The target was an acetate--CoA ligase family protein from a Micrarchaeota archaeon, possibly a single domain of it. Its binding site spanned several strands, with flanking helices and loops, and mixed hydrophobic side chains with charged ones.

Target sequence: MLLGYEETKKLLHRHGIALAEGFYCKTVEEVLKKSKTLQGPWVLKVVGGGVLHKTEKKLIALDLYDFEHLYHAAQRLEKNVITCGLQGGECGFLLQKELKGVELIIGGKEDAVFGKTILFGSGGVMVELFKDFSTRVCPINAGDAREMIGETKSSVFFSKEGFRSRKASKEKIVELLLKTSRLLKKETQVKELDFNPVIADGRNAWVVDAKITVD

The binder began as this 126-residue nanobody: DVQLVESGGGLVQAGGSLRVSCAASGRSYRLNAMGWFRQAPGKEREFVAAIILWFESTYYADSVKGRFTISRDSAKNTVYLQMNSLKPEDTAVYYCAAIRGGTQIRGFSEERFAYWGQGTQVTVSS

Computed backbone of the complex, before any changes:
Amino acid sequence: MLLGYEETKKLLHRHGIALAEGFYCKTVEEVLKKSKTLQGPWVLKVVGGGVLHKTEKKLIALDLYDFEHLYHAAQRLEKNVITCGLQGGECGFLLQKELKGVELIIGGKEDAVFGKTILFGSGGVMVELFKDFSTRVCPINAGDAREMIGETKSSVFFSKEGFRSRKASKEKIVELLLKTSRLLKKETQVKELDFNPVIADGRNAWVVDAKITVD
Amino acid sequence: DVQLVESGGGLVQAGGSLRVSCAASGRSYRLNAMGWFRQAPGKEREFVAAIILWFESTYYADSVKGRFTISRDSAKNTVYLQMNSLKPEDTAVYYCAAIRGGTQIRGFSEERFAYWGQGTQVTVSS
């Protein structure tokens, strides 16, 4: 059973995990109302049980710098819900502040042999296409987390120089991995967890999209 | 640190089916992928199939597509190769192999695999 947005938000907050600032909205009108209380630029996406990985690109709008961009994006996404066959489903809009940084992924699974396991890797399609990830059995310590980061190509962003003007705080990612490991161990009902993307810059790391499956 | 043990090889008639298994033990939680290679007498070892353990996506050599299926039993930490419609040219020693975590997986060339089993013989009689 996939947790809803508010349930996910509460769970992550209990474990001190930073979730990107945003609002779940049922209607375009609600999106526009909430945009007045959330500083842009914005990301708008359709979320819910009917949204599949292969249709997600049609159901997200980025780089929404003002009200006019947001309004047109909301109308487009509403139309695309129908085109993707999601009308009448349990779908809504997630309005978020757009965050910039290195895109990463953190995963969690219940494994029948090892118990709770955790994954770290490159965000977006890089992790799937290039299989650039590392895994450990929970609980992990700081050393485990540093090894996980160093085993991936994303490690170039954690150097003092960064890479191509992008830099990520290793300390913040280690902290997030430790918190996620503790969440996985403490919350026995959690069967699957997918933080994709996690966005990190030189000072911060945020979970932008979280999918958590429980018994 | 990781041990791979194959089982299930044997003799089978052409057109028949056989399932080979690979059990992983030790620090196998660090593995990104497991797969199968085969080596026929007098030939180089060639890729057969692989599975990415976290995502369970599967990959096959052209020569076995549609006939072989790789799968994982997460409950037993075991990877299977179901081989159907077997041909005499499928006769080989089948090796389980694994890619260690953090290894970038572009293709399934032999050098990408850090761990290997001892192999199991599959013989397909005509």

Residues are numbered sequentially along each chain, not by an antibody scheme. All structures and binding changes here were computational predictions, not observations.

All three binding loops met the target at the start. In CDR1, Y29 lay against target F114, R136 and V137, and N32 against target F133. In CDR2, I52, W54 and F55 also gathered around that phenylalanine, while CDR3 reached target F130, K131 and K153. Each candidate was made from, and compared with, the best design so far, called the reference.

## Candidate 1: Q104->L

The CDR3 substitution Q104->L in the binder was predicted to strengthen binding. Glutamine had rested against target K153. Leucine kept that contact and added target M126, F130 and D132. A nonpolar side chain plausibly suited the methionine and phenylalanine better than an amide did. This candidate became the reference.

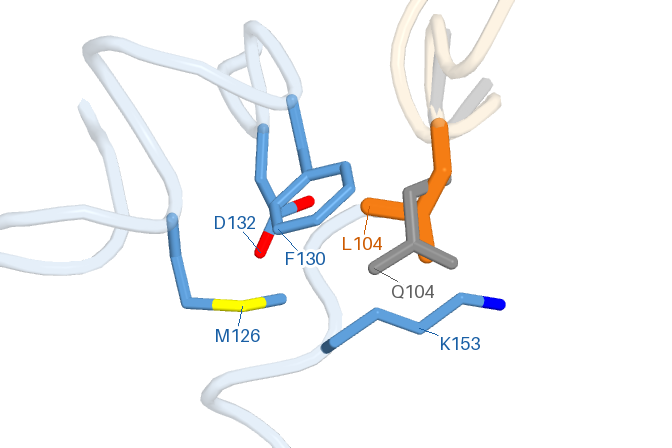
Q104->L, with the old side chain in gray, the new one in orange, and target M126, F130, D132 and K153 in blue. Only one of the repeated predictions is pictured each time, with dashes for its possible hydrogen bonds; the text goes by what most predictions agree on, which may be fewer bonds.

## Candidate 2: F55->W

For F55->W in CDR2, the computed call was far worse. In the reference, phenylalanine lay against target V127 and F133. The variant could not be placed reliably on the target, so there were no new contacts to explain the loss. The reference was kept.

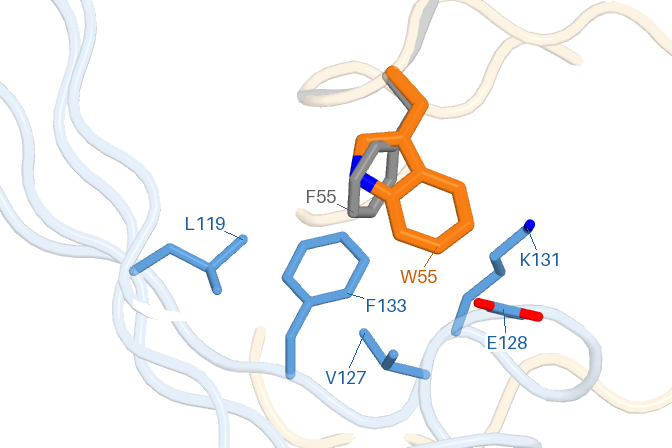
F55->W overlaid on the reference pose, near target L119, V127, E128, K131 and F133.

## Candidate 3: N32->W

The N32->W variant, altered in CDR1, was expected to bind much less strongly. Asparagine had touched target F133 and hydrogen-bonded to its backbone. No dependable pose emerged with tryptophan, which probably could not reproduce that small amide's bonding geometry. The substitution was dropped.

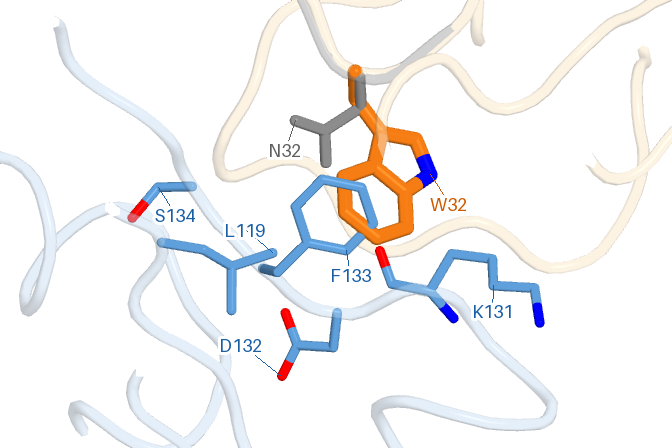
N32->W on the reference pose, with target L119, K131, D132, F133 and S134.

## Candidate 4: F55->N

In CDR2, F55->N greatly weakened predicted binding. The binder's position became uncertain, perhaps because a short polar side chain was a poor replacement for a ring covering hydrophobic target V127 and F133. The reference stood.

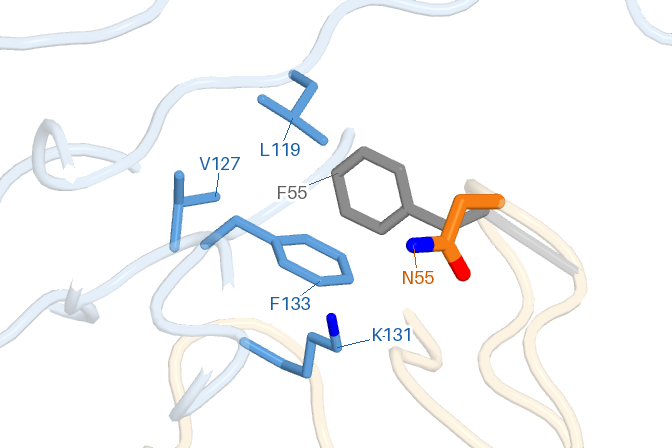
F55->N on the reference pose, beside target L119, V127, K131 and F133.

## Candidate 5: G101->A and G107->D

For G101->A with G107->D, both in CDR3, the prediction was better binding. Binder G101 had only grazed target F133 and E151, whereas alanine settled against target S134 and E151. Binder position 107 made no lasting contact before or after. The added methyl group may have filled a small gap or steadied the loop, but neither substitution was tested alone. Both were carried forward.

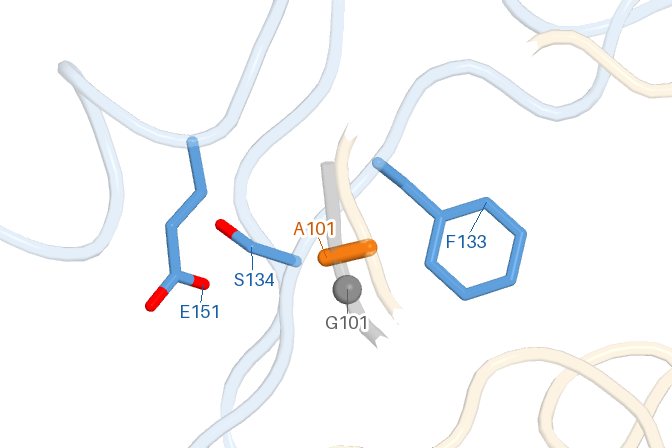
G101->A with target F133, S134 and E151.

## Candidate 6: L31->M and R106->G

The variant with L31->M in CDR1 and R106->G in CDR3 was predicted to bind far less strongly. Binder position 31 only brushed target T135 either way. Arginine had leaned on target F130, but glycine lost that contact and merely skimmed target K131.

Elsewhere, binder R30 lost its packing against target R136, and binder A101 and G102 lost their packing and backbone hydrogen bond, respectively, with target E151. A new hydrogen bond from binder S57 to target E128 and contact between binder F108 and target K131 evidently did not compensate. Glycine may have loosened CDR3, though the two substitutions' effects could not be separated. Neither was kept.

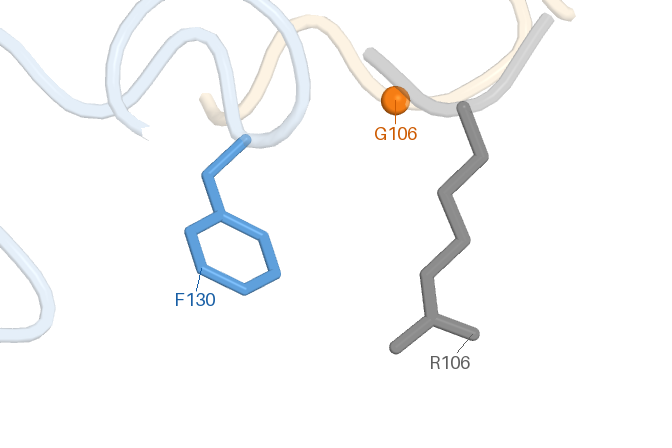
R106->G beside target F130.

## Candidate 7: I105->R

The binder's CDR3 substitution I105->R sharply weakened modelled binding. Isoleucine had rested on target K131 while its backbone hydrogen-bonded to that of target F130. Arginine gave no trustworthy pose, possibly because it brought a positive charge next to the lysine. Isoleucine stayed.

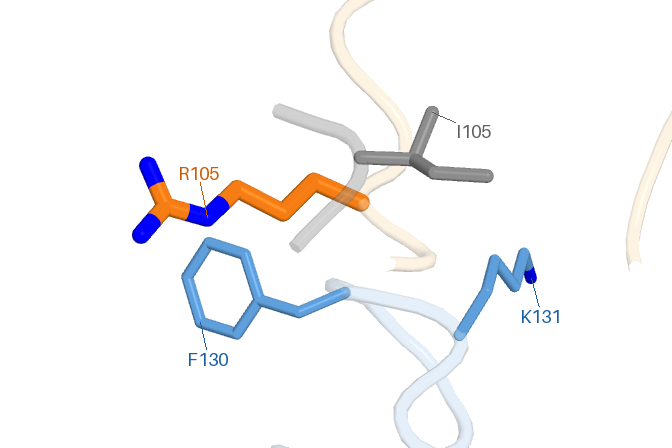
Binder I105->R on the reference pose, with target F130 and K131.

## Candidate 8: L53->G

For L53->G in CDR2, the computed verdict was much worse. Leucine had scarcely touched target K109, so direct contacts did not explain why the variant lacked a reliable pose. Glycine allows more backbone motion and might have unsettled the loop carrying binder W54. The reference was unchanged.

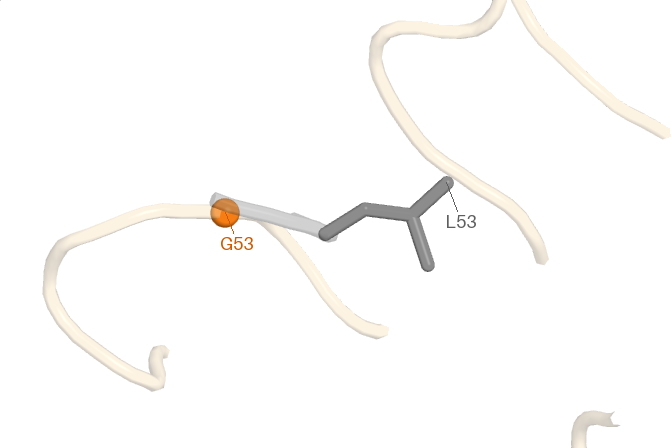
L53->G on the reference pose, with no target residue near enough to draw.

## Candidate 9: Y29->R and Y59->E

The variant combining Y29->R in CDR1 and Y59->E in CDR2 was expected to bind far more weakly. Binder Y29 had covered target F114, R136 and V137 and made a backbone hydrogen bond to target T135, while binder Y59 lightly touched target K131. No convincing complex resulted. Replacing a ring with a positive charge beside target R136 was one plausible cause, though the glutamate could also have contributed. Both tyrosines stayed.

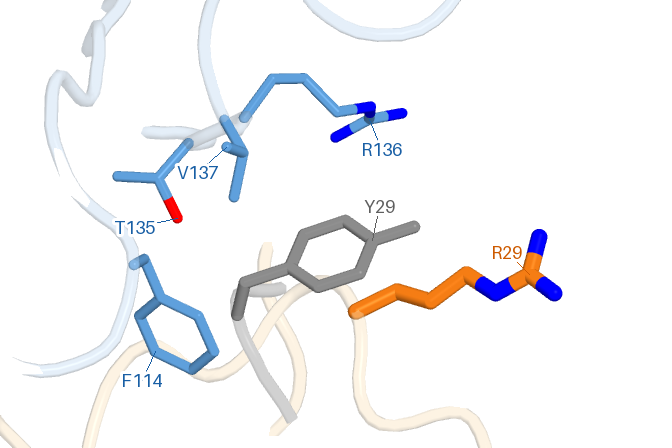
Y29->R on the reference pose, near target F114, T135, R136 and V137.

## Candidate 10: W54->N and R106->L

Together, W54->N in CDR2 and R106->L in CDR3 greatly weakened predicted binding. Tryptophan had spread across target G107, G108, K109, T117, I118, L119, F133 and T135, with a backbone hydrogen bond to K109. Binder R106 had contacted target F130.

The variant had no credible placement. Glycines in a strand leave room for a broad, flat ring, which asparagine probably could not replace, although the loss of arginine may also have mattered. The pair was discarded.

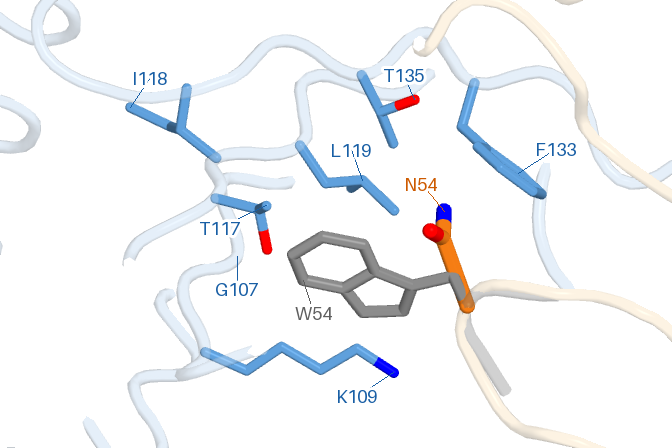
W54->N on the reference pose, among target G107, K109, T117, I118, L119, F133 and T135.

## Candidate 11: T103->P and L104->Y

For T103->P with L104->Y in CDR3, the computed call was worse. Threonine had grazed target F130 and K131, and proline grazed target K153 instead. Tyrosine kept leucine's contacts with target F130, D132 and K153 but lost M126. The backbone hydrogen bond between binder G102 and target E151 also disappeared. Proline may have constrained the loop, or tyrosine may have fitted less closely. Neither was adopted.

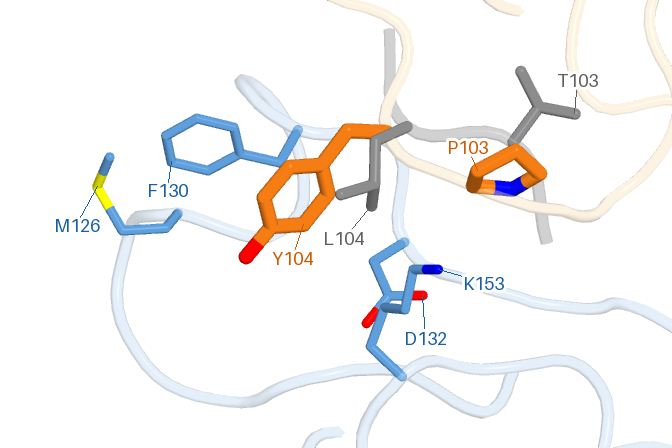
L104->Y and T103->P with target M126, F130, D132 and K153.

## Candidate 12: N32->D and T103->S

The variant with N32->D in CDR1 and T103->S in CDR3 was predicted to bind much less strongly. Its pose was unresolved. Threonine had made only glancing contacts, whereas asparagine had bonded to the backbone of target F133. Aspartate has nearly the same shape but is charged and lacks the amide's hydrogen-bond donor, making it the likelier, though unproven, cause. The reference stood.

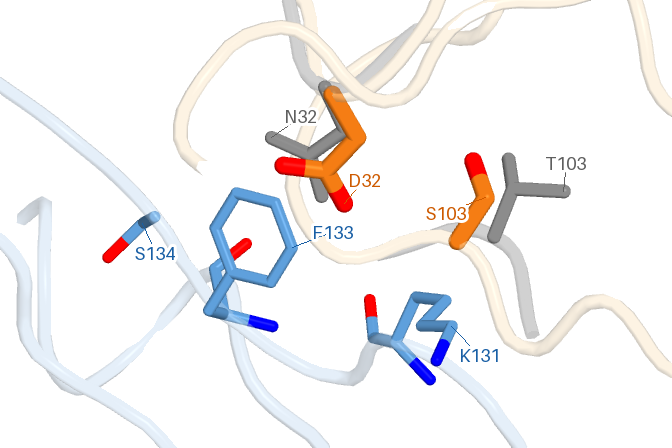
N32->D and T103->S on the reference pose, with target K131, F133 and S134.

## Candidate 13: F55->D

The CDR2 substitution F55->D severely weakened modelled binding. As with asparagine here, no reliable complex emerged. Putting a carboxylate against target V127 and F133 would probably cost it its surrounding water while giving up the ring's hydrophobic contact. It was not retained.

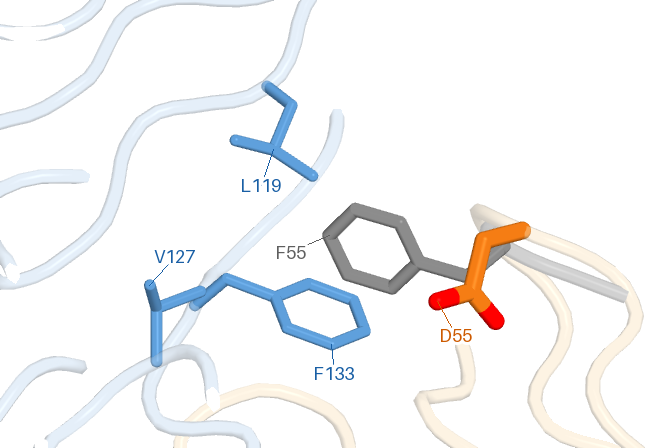
F55->D on the reference pose, beside target L119, V127 and F133.

## Candidate 14: L104->I

For L104->I in CDR3, the prediction was worse binding. Isoleucine still met target F130, D132 and K153, but no longer M126. The two side chains are equal in size and similarly hydrophobic, so shape probably mattered: leucine branches farther from the backbone. Of the residues tried here, only leucine packed against that methionine, and it stayed.

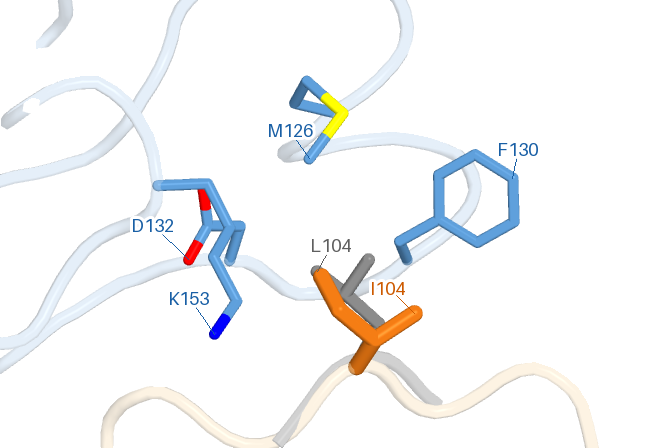
L104->I with target M126, F130, D132 and K153.

## Candidate 15: F55->W and R112->D

The variant pairing F55->W in CDR2 with R112->D in CDR3 was expected to bind more strongly. Tryptophan kept the contacts with target V127 and F133 and extended to target I105 and L119, covering more hydrophobic surface. Binder position 112 had no persistent target contact in either form.

F55->W alone had fared far worse in candidate 2, before G101->A and G107->D were present. Its effect therefore seemed to depend on those substitutions, on R112->D, or on both, and the contacts did not reveal how. This candidate became the reference.

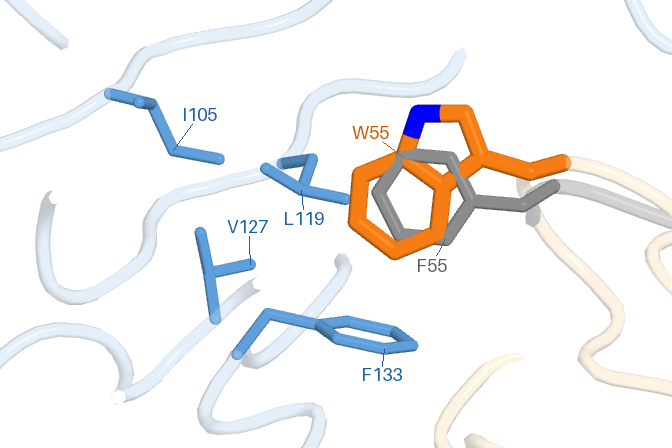
F55->W with target I105, L119, V127 and F133.

## Candidate 16: N32->A

In CDR1, N32->A greatly weakened predicted binding. Alanine's side chain could not hydrogen-bond to the backbone of target F133, and the binder found no dependable position. Since a small replacement fared badly just as a large one had, the amide itself seemed to matter. Asparagine stayed.

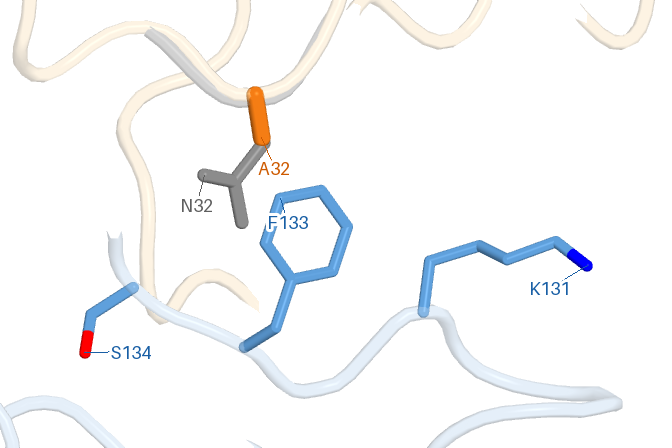
N32->A on the reference pose, near target K131, F133 and S134.

## Candidate 17: L31->Y and I52->T

For L31->Y in CDR1 with I52->T in CDR2, the computed call was far worse. Leucine had only brushed target T135, while isoleucine lay against target K131 and F133. The variant's placement was uncertain. Smaller, more polar threonine may have weakened the packing, or tyrosine may have disturbed CDR1. Neither was kept.

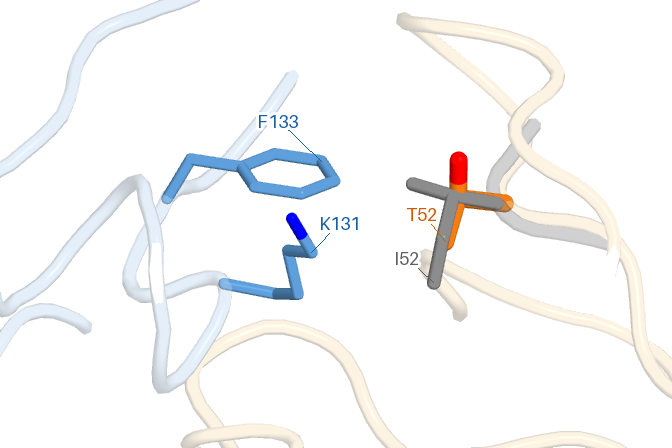
I52->T on the reference pose, with target K131 and F133.

## The resulting design

Candidate 15 was the best overall, carrying F55->W, G101->A, Q104->L, G107->D and R112->D. Its complex was modelled with confidence, and it was predicted to bind far better than the starting design.

Final sequence: DVQLVESGGGLVQAGGSLRVSCAASGRSYRLNAMGWFRQAPGKEREFVAAIILWWESTYYADSVKGRFTISRDSAKNTVYLQMNSLKPEDTAVYYCAAIRAGTLIRDFSEEDFAYWGQGTQVTVSS

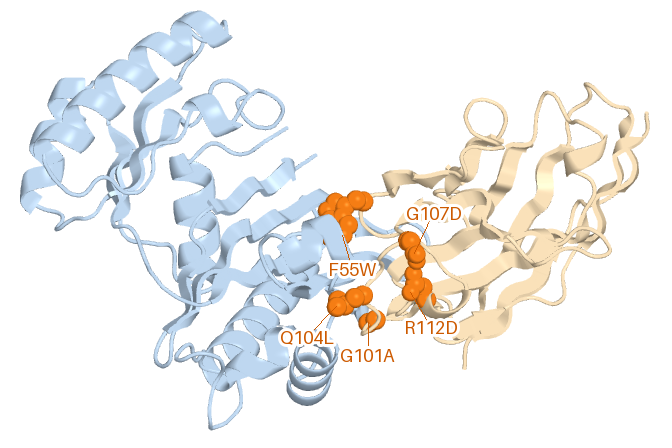
The whole final complex, with the target in pale blue, the binder in pale orange and side chains that differ from the start as orange spheres.

## What the target favored

The predictions favored aromatic and hydrophobic cover over the target's strands: binder W54 across target G107 to K109 and T117 to L119, binder Y29 against target F114 and V137, and binder I52 beside target F133. Binder position 55 suited an aromatic ring, with tryptophan succeeding only alongside the later CDR3 substitutions. In CDR3, leucine was preferred at 104, where it reached target M126. Binder A101, D107 and D112 were supported only as parts of pairs.

The favored design also held the target through polar contacts. Binder N32 bonded to the backbone of target F133, and the backbones of binder G102 and I105 bonded to those of target E151 and F130. Salt bridges joined binder R30 to target E147 and binder R72 to target D111, though neither arginine was varied.

The predictions argued against replacing binder N32, putting small polar or acidic residues at binder position 55, or introducing glycine at 53, isoleucine at 104 or arginine at 105. Replacing binder Y29, I52, W54 or R106 also looked risky, although that evidence came entirely from paired substitutions.